# Nanobody mutations at the surface of a DUF1508 domain

The target, a DUF1508 domain-containing protein from Amycolatopsis, posed a problem of mixed chemistry. Its binding site interspersed arginines and aspartates with alanine, valine, proline and aromatic residues, so a binder had to accommodate both signs of charge alongside nonpolar surface. All structures and binding effects described here were computed, and none was measured.

Target sequence: MKREPRFQLVRTAPDRVHWRLLGGNNASLGAAATDFARVDDCLAAIGWLRAHLDEPAVEFAHASGGRWRWRLRAADGPVAVATHAYGRRIEAQRGLDRFRSAVAAADTARDVETIVDWRTKYRANSRPAQ

Starting nanobody (VHH) sequence: QVQLQESGGGLVQPGGSLRLSCSASGSLSDFYSVGWYRQALGKQRELVANIVFAARPNYIDSVKGRFTISRDNAKNMVYLQMNSLKPEDTAVYFCNARRFSFDDPDERIDYWGQGTQVTVSS

Structure prediction before any mutation:
């Protein structure tokens, strides 16, 4: 049973929303590397990503424990990140390829689903987040 | 790790202007959100303005048209131009930068400056 890839909006606070891209088995292929104050801003960011899919720089972050994540970066900040940590860099590249294919396949904006989830983690370097 | 340092606060008369600056010890290009919060005595810290990727700058209603946020990634600076200041703008102003955690995709990491006092005396 395969579903079309789709963007899912996630609300983590009354004034904070981000997106996830879900694959055909509801696996999260990637997510926004930001939180938006408004749903309209989040939708605009999805539109930007679709229109500029190959323009962001690709980075592979090597976290502690030998795991890899891909990240897409535009000139003014990160755009999208892997939701899965991979054991090898080549697997992270393959994960990015699946993400890009899913973005291309999910370019019908009418298929975007909204889910409210008010729980997310925030860590402050010096003070708690509000 | 990045450290944020605010400057430009002070005492000003109503109707006056101040420009706050926030200096980062490292690149701000890794941060998806940079912004200014304020905390008046006895109140909760509140957002004033922020810049996020692919969105216009966001402002709370009480400062729209009076305050302008900007960033200079080459200099690792964030600015808040505050015009037409009112006594209600009196607060400690904090610079904030937020990034994604590479270790946990559900985690957000906030960096805060120590704050700069803005006082608008009648």
């Amino acid at each position: 049973m395969k579903r079309e890839p789709r963007f899912q909006l996630v609300r983590t606070a009354p004034d904070r929303v981000h997106w996830r891209l879900l694959g055909g088995n509801n696996a999260s292929l990637g997510a926004a590397a930001t939180d938006f104050a408004r749903v309209d801003d989040c939708l605009a960011a999805i539109g930007w990503l679709r229109a500029h899919l190959d323009e962001p720089a690709v980075e592979f972050a090597h976290a502690s424990g030998g795991r890899w994540r891909w990240r897409l970066r535009a000139a003014d900040g990160p755009v999208a990140v892997a939701t899965h940590a991979y054991g090898r860099r080549i697997e992270a590249q393959r994960g990015l390829d699946r993400f890009r294919s899913a973005v291309a396949a999910a370019d019908t904006a009418r298929d975007v689903e909204t889910i409210v989830d008010w729980r997310t983690k925030y860590r402050a370097n010096s003070r708690p987040a509000q | 790790q990045v450290q944020l340092q605010e400057s430009g606060g002070g005492l000003v008369q109503p109707g006056g202007s101040l420009r706050l600056s926030c200096s980062a010890s490292g690149s701000l290009s890794d941060f998806y959100s940079v912004g200014w919060y304020r905390q008046a005595l006895g109140k909760q810290r509140e957002l004033v303005a922020n810049i996020v990727f692919a969105a216009r700058p966001n402002y709370i209603d009480s400062v729209k048209g009076r305050f302008t946020i900007s960033r200079d990634n080459a200099k690792n600076m964030v600015y808040l131009q505050m015009n037409s200041l009112k006594p209600e703008d009196t607060a400690v102003y904090f610079c904030n930068a937020r990034r994604f955690s590479f270790d946990d995709p559900d985690e957000r990491i906030d960096y805060w400056g120590q704050g700069t006092q803005v006082t608008v005396s009648s």

Residues are numbered sequentially along each chain, not by an antibody scheme. Each mutant was made from and compared with the current lead, initially the starting nanobody.

Mutant 1. A54L with D106G was predicted to strengthen binding greatly. In the binder's CDR2, Ala54 had only grazed target Asp76, whereas leucine lay against target Ala45 and Trp48. In CDR3, Gly106 lost the backbone hydrogen bonding that aspartate had made with target Lys121. Burial of leucine on a nonpolar helical surface plausibly helped, although the pose shifted and neither mutation was tested alone. This mutant became the current lead.

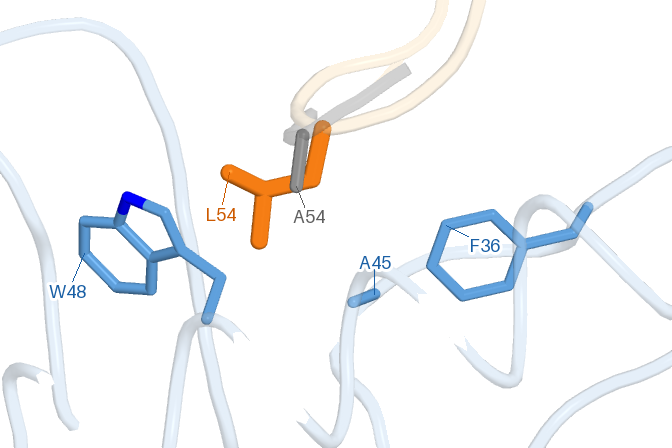
A54L is shown with target Phe36, Ala45 and Trp48, with the old side chain gray, the new one orange and target residues blue, as in all close-ups. Only one of the repeated predictions is pictured each time, with dashes for its possible hydrogen bonds; only those that persist from model to model count as bonds in the text.

Mutant 2. Y32L with F100M was disfavored by the calculation. The binder's Tyr32, in CDR1, had covered target Ala33, Thr34, Asp35 and Pro78 and hydrogen-bonded to Asp35; leucine contacted only Thr34, through packing and a backbone hydrogen bond. In CDR3, methionine exchanged the contacts of Phe100 with target Ala33 and Thr34 for Val81. Reduced coverage of this target loop may have been the cost.

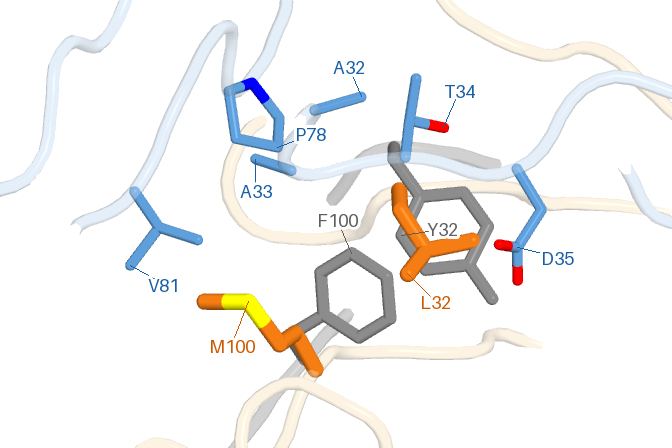
Y32L and F100M are shown with target Ala32, Ala33, Thr34, Asp35, Pro78 and Val81.

Mutant 3. The CDR1 pair S29Y and F31Y underperformed in silico. Binder Ser29 had hydrogen-bonded to target Arg73, while tyrosine only rested against it. Tyr31, like the phenylalanine before it, scarcely reached target Pro78. The larger side chain at position 29 apparently gave too little in return for the lost polar contact.

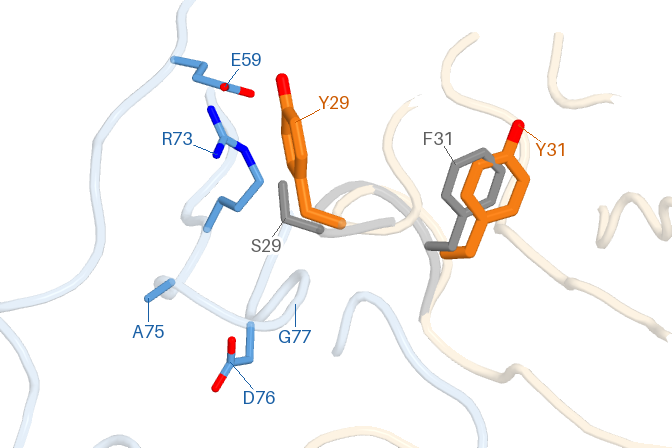
S29Y and F31Y are shown with target Glu59, Arg73, Ala75, Asp76 and Gly77.

Mutant 4. V52L with F100L was predicted to weaken binding sharply. At CDR2 position 52, valine had packed against target Phe36, but leucine met the charged Asp35, a poorer partner for a hydrocarbon. Binder Leu100 kept target Ala33 and lost Thr34. The pose moved, and binder Arg56 and Asn58 lost their hydrogen bonds to target Arg38, suggesting a wider disturbance of CDR2.

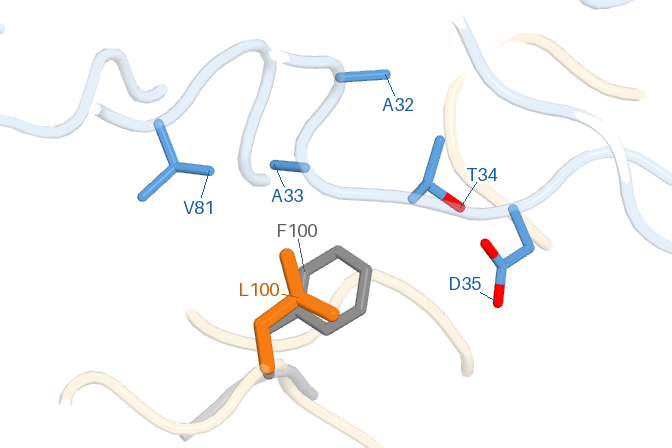
F100L is shown with target Ala32, Ala33, Thr34, Asp35 and Val81.

Mutant 5. Y32R with F53N was far less likely to bind, by the model. No reliable complex emerged, so the new contacts were unknown. The mutations removed binder Tyr32 from the target loop around Thr34, and the CDR2 residue Phe53 from target Ala74, Asp76, Gly77 and Pro78. Flexible or small polar side chains probably could not replace these broad aromatic faces.

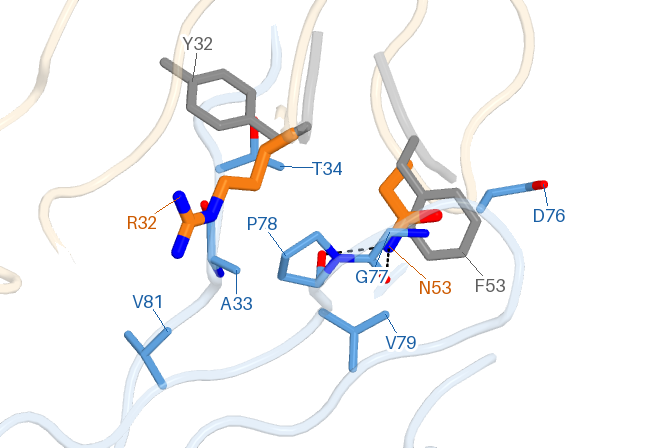
Y32R and F53N are shown with target Ala33, Thr34, Asp76, Gly77, Pro78, Val79 and Val81.

Mutant 6. The calculation strongly disfavored A55H with F100V, and could not place the binder with confidence. In the current lead, Ala55 of CDR2 sat against target Phe36 and Asp41, where histidine may have been too bulky. Valine at binder position 100 may also have been too short to reach target Ala33 and Thr34.

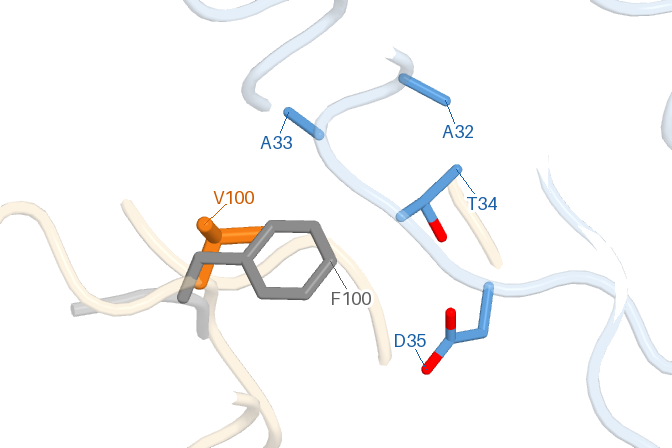
F100V is shown with target Ala32, Ala33, Thr34 and Asp35.

Mutant 7. L54Y with D103G was predicted to diminish binding greatly. The binding geometry became uncertain. Tyrosine replaced the binder leucine that had fitted against target Ala45 and Trp48, while glycine removed the CDR3 carboxylate that had hydrogen-bonded to the backbone of target Ser64. Crowding, loss of that bond or greater loop flexibility could each have contributed.

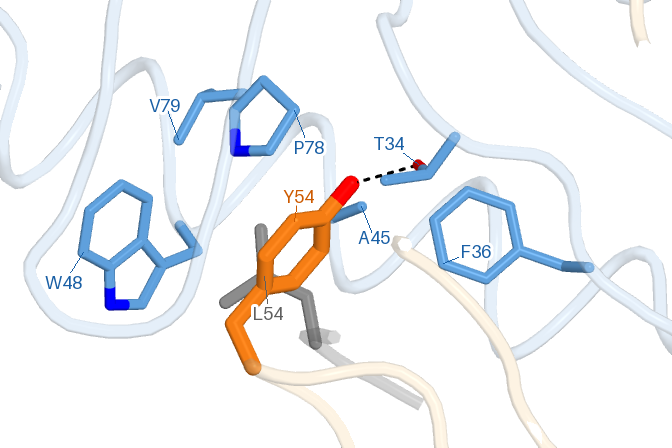
L54Y is shown with target Thr34, Phe36, Ala45, Trp48, Pro78 and Val79.

Mutant 8. Y32K with F100M underperformed by a wide margin in silico. Binder Lys32 retained packing with target Ala33, Thr34 and Pro78 but, despite its positive charge, lost the tyrosine's contact with Asp35. Binder Met100 again moved to target Val81. The pose shifted, and binder Ser29 lost its hydrogen bond to target Arg73. Since mutant 2 shared F100M, lysine appeared to suit position 32 even less than leucine.

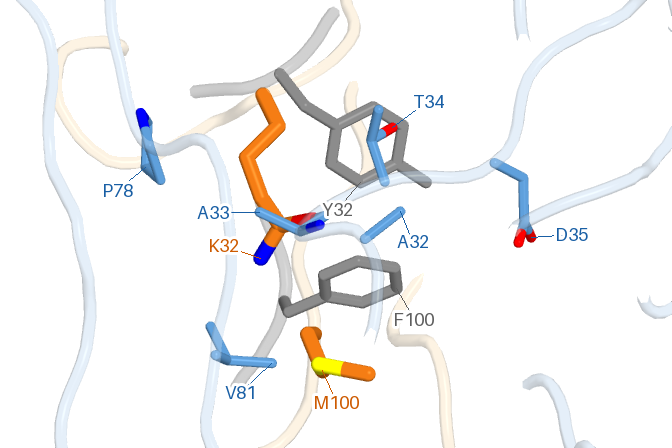
Y32K and F100M are shown with target Ala32, Ala33, Thr34, Asp35, Pro78 and Val81.

Mutant 9. D30L with N58W was less likely to bind, by the model. In CDR1, Asp30 had formed salt bridges with target Arg71 and Arg73, while lying near the like-charged Glu59; leucine merely packed against Arg73. In CDR2, tryptophan hardly contacted target Arg38, to which Asn58 had hydrogen-bonded. The pose changed, and these arginines seemed better served by polar partners than by hydrophobic bulk.

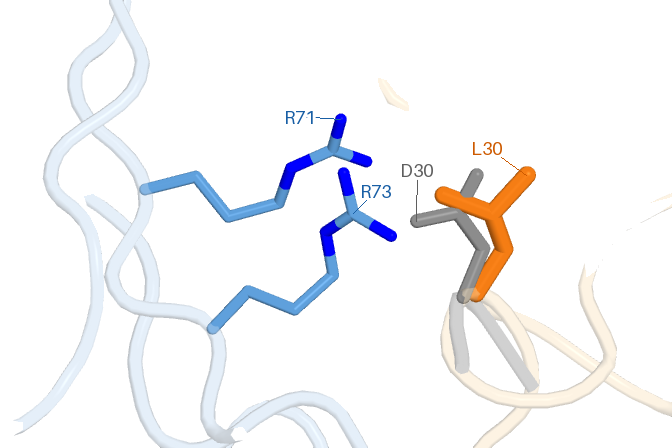
D30L is shown with target Arg71 and Arg73.

Mutant 10. S29F with L54H was strongly disfavored by the calculation. No dependable pose was found. Phenylalanine could not supply the hydrogen bond from binder Ser29 to target Arg73, and histidine put a polar ring where binder Leu54 had met target Ala45 and Trp48. The result echoed the ring substitutions in mutants 3 and 7, without showing which position mattered more.

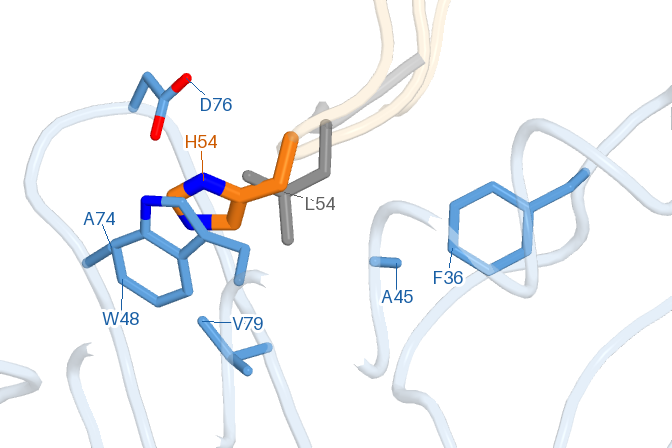
L54H is shown with target Phe36, Ala45, Trp48, Ala74, Asp76 and Val79.

Mutant 11. R56Y with D103A was predicted to weaken binding severely, and left the complex poorly defined. Arg56 of CDR2 had formed salt bridges with target Asp40 and Asp41. It had also packed against target Arg38, despite their like charges, and made a backbone hydrogen bond to it. Tyrosine could not neutralize the acidic pair, and alanine could not reproduce the bond from binder Asp103 to target Ser64.

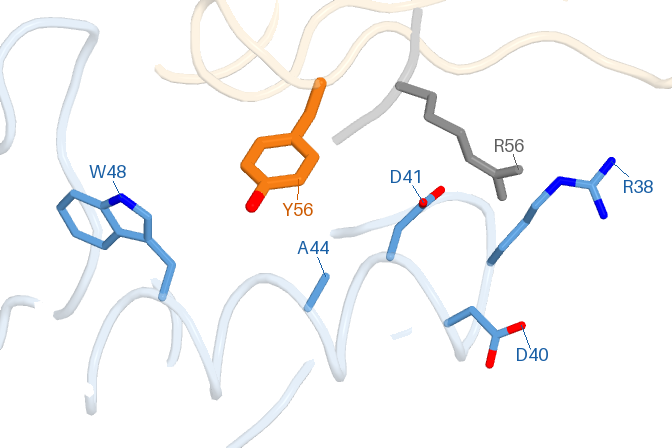
R56Y is shown with target Arg38, Asp40, Asp41, Ala44 and Trp48.

Mutant 12. R56I with F100L was much less likely to bind, by the model, which again gave no trustworthy pose. Isoleucine removed the binder's positive charge beside target Asp40 and Asp41, and leucine replaced the ring lying on target Ala33 and Thr34. A need for Arg56 was plausible, but F100L had also been part of the strongly disfavored mutant 4.

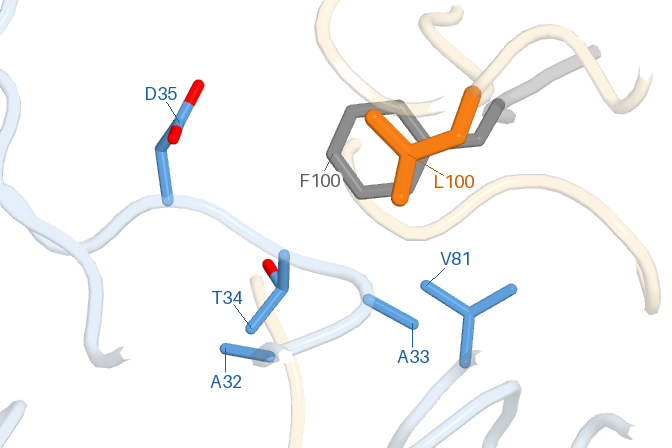
F100L is shown with target Ala32, Ala33, Thr34, Asp35 and Val81.

Mutant 13. D30E with F102W left predicted binding essentially unchanged. Binder Glu30 kept its charge but lost the salt bridges to target Arg71 and Arg73, only brushing Arg73 and Pro78. In CDR3, Phe102 had packed against target Arg71; tryptophan extended this to Ala61 and Arg69, with a backbone hydrogen bond to Arg69. Gain and loss may have cancelled, and the current lead was retained.

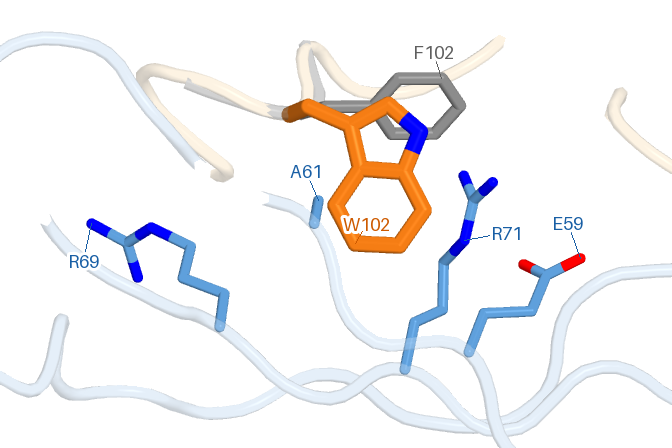
F102W is shown with target Glu59, Ala61, Arg69 and Arg71.

Mutant 14. N58S with R108L underperformed markedly in silico. Its placement on the target was unresolved. Serine may have been too short to maintain the hydrogen bond from binder Asn58 to target Arg38. In CDR3, leucine removed the repulsion between Arg108 and target Arg16, but also the salt bridge to target Asp35, which may have left that carboxylate without a countercharge.

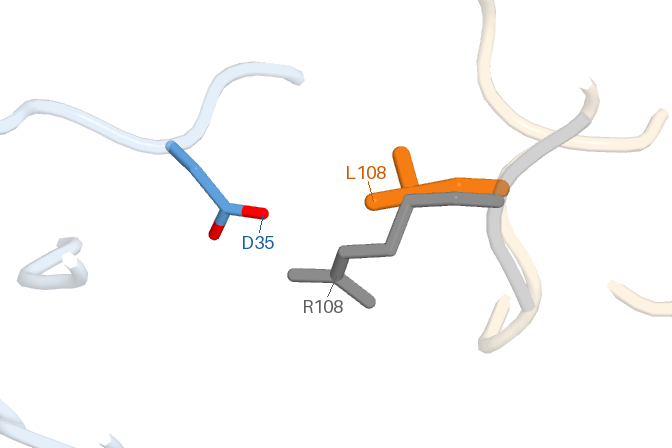
R108L is shown with target Asp35, with the mutant laid onto the earlier design's pose.

Mutant 15. D30E with P105E was predicted to diminish binding. Binder Glu30 again failed to pair with target Arg71 and Arg73, this time making no lasting contact. Pro105 of CDR3 had rested on target Arg69 and Val81, whereas glutamate only skimmed Arg69, and the pose shifted. A complementary charge nearby was apparently not sufficient without suitable geometry.

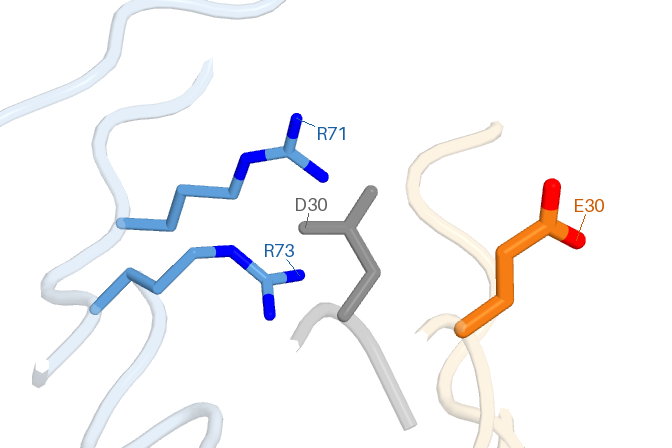
D30E is shown with target Arg71 and Arg73.

Mutant 16. The CDR3 pair F100K and S101D was predicted to boost binding. Binder Lys100 preserved the phenylalanine's packing on target Ala33 and Thr34, and added a salt bridge to Asp35 and a hydrogen bond to the backbone of Ala32. Neither serine nor aspartate at binder position 101 made sustained contact. Lysine's hydrocarbon stem and charged tip offered the likelier explanation, though an indirect effect of Asp101 could not be excluded. This mutant became the current lead.

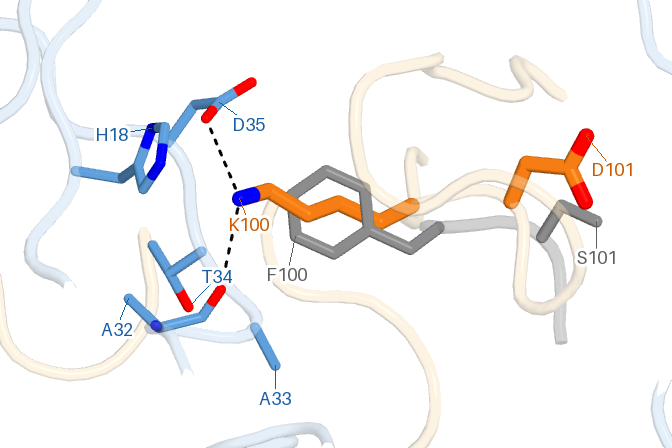
F100K and S101D are shown with target His18, Ala32, Ala33, Thr34 and Asp35.

Mutant 17. Y32H with I109F was heavily disfavored by the calculation. Binder His32 retained target Thr34 and Asp35 and hydrogen-bonded to the Asp35 backbone and to Tyr122, but lost the tyrosine's packing on Ala33 and Pro78. CDR3 position 109 stayed marginal, with isoleucine grazing target Arg127 and phenylalanine grazing Tyr122 and Arg123. The smaller ring at position 32 may have contributed, but the contacts did not fully explain so large a decline.

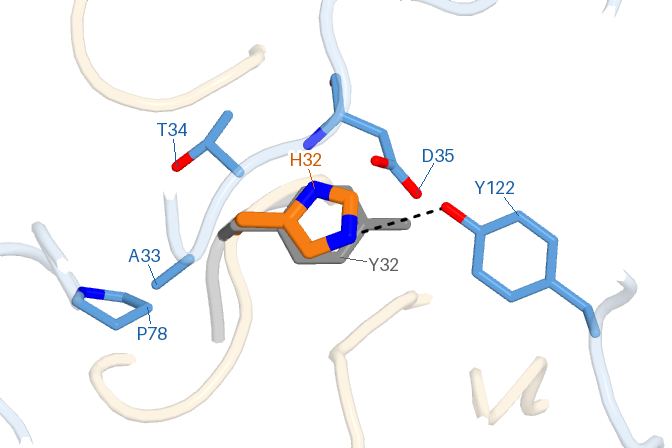
Y32H is shown with target Ala33, Thr34, Asp35, Pro78 and Tyr122.

The best design overall was mutant 16, which carried A54L, D106G, F100K and S101D. It was predicted to bind far better than the starting nanobody, and its interface was modelled with confidence.

Final sequence: QVQLQESGGGLVQPGGSLRLSCSASGSLSDFYSVGWYRQALGKQRELVANIVFLARPNYIDSVKGRFTISRDNAKNMVYLQMNSLKPEDTAVYFCNARRKDFDDPGERIDYWGQGTQVTVSS

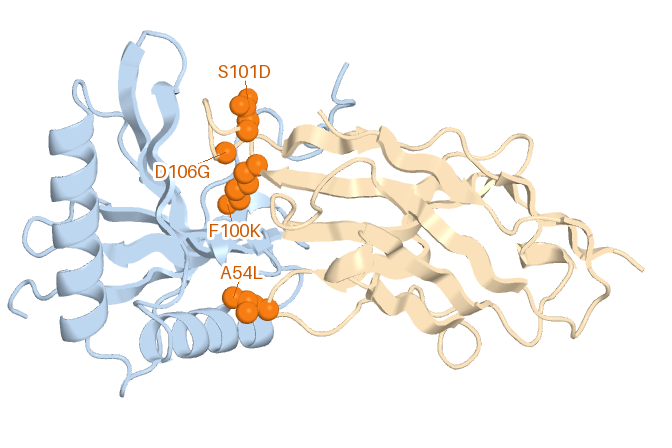
The whole final complex is shown with the target pale blue, the binder pale orange and the side chains that differ from the start as orange spheres.

Because mutations were always paired, preferences at single positions remained inferences. For packing, the predictions favored leucine at binder position 54 against target Ala45 and Trp48, compact Val52 and Ala55 against target Phe36, and Phe53 over the target loop leading to Pro78. Tyrosine was preferred at binder position 32, where it both spanned target Ala33 to Pro78 and hydrogen-bonded to Asp35. Along the target strand bearing Arg69 and Arg71, the preferred binder residues were an aromatic at position 102 and proline at 105.

For polar contacts, the predictions favored accurately placed partners: binder Lys100 for target Asp35, binder Arg56 for target Asp40 and Asp41, and binder Asp30 for target Arg71 and Arg73. Binder Ser29, Asn58 and Asp103 supplied hydrogen bonds to target Arg73, Arg38 and Ser64, respectively. The calculations argued against rings at binder positions 29, 54 and 55, uncharged aliphatic replacements at 100, and any tested substitute for Tyr32. They also discouraged trading a salt bridge or hydrogen bond for hydrophobic bulk alone.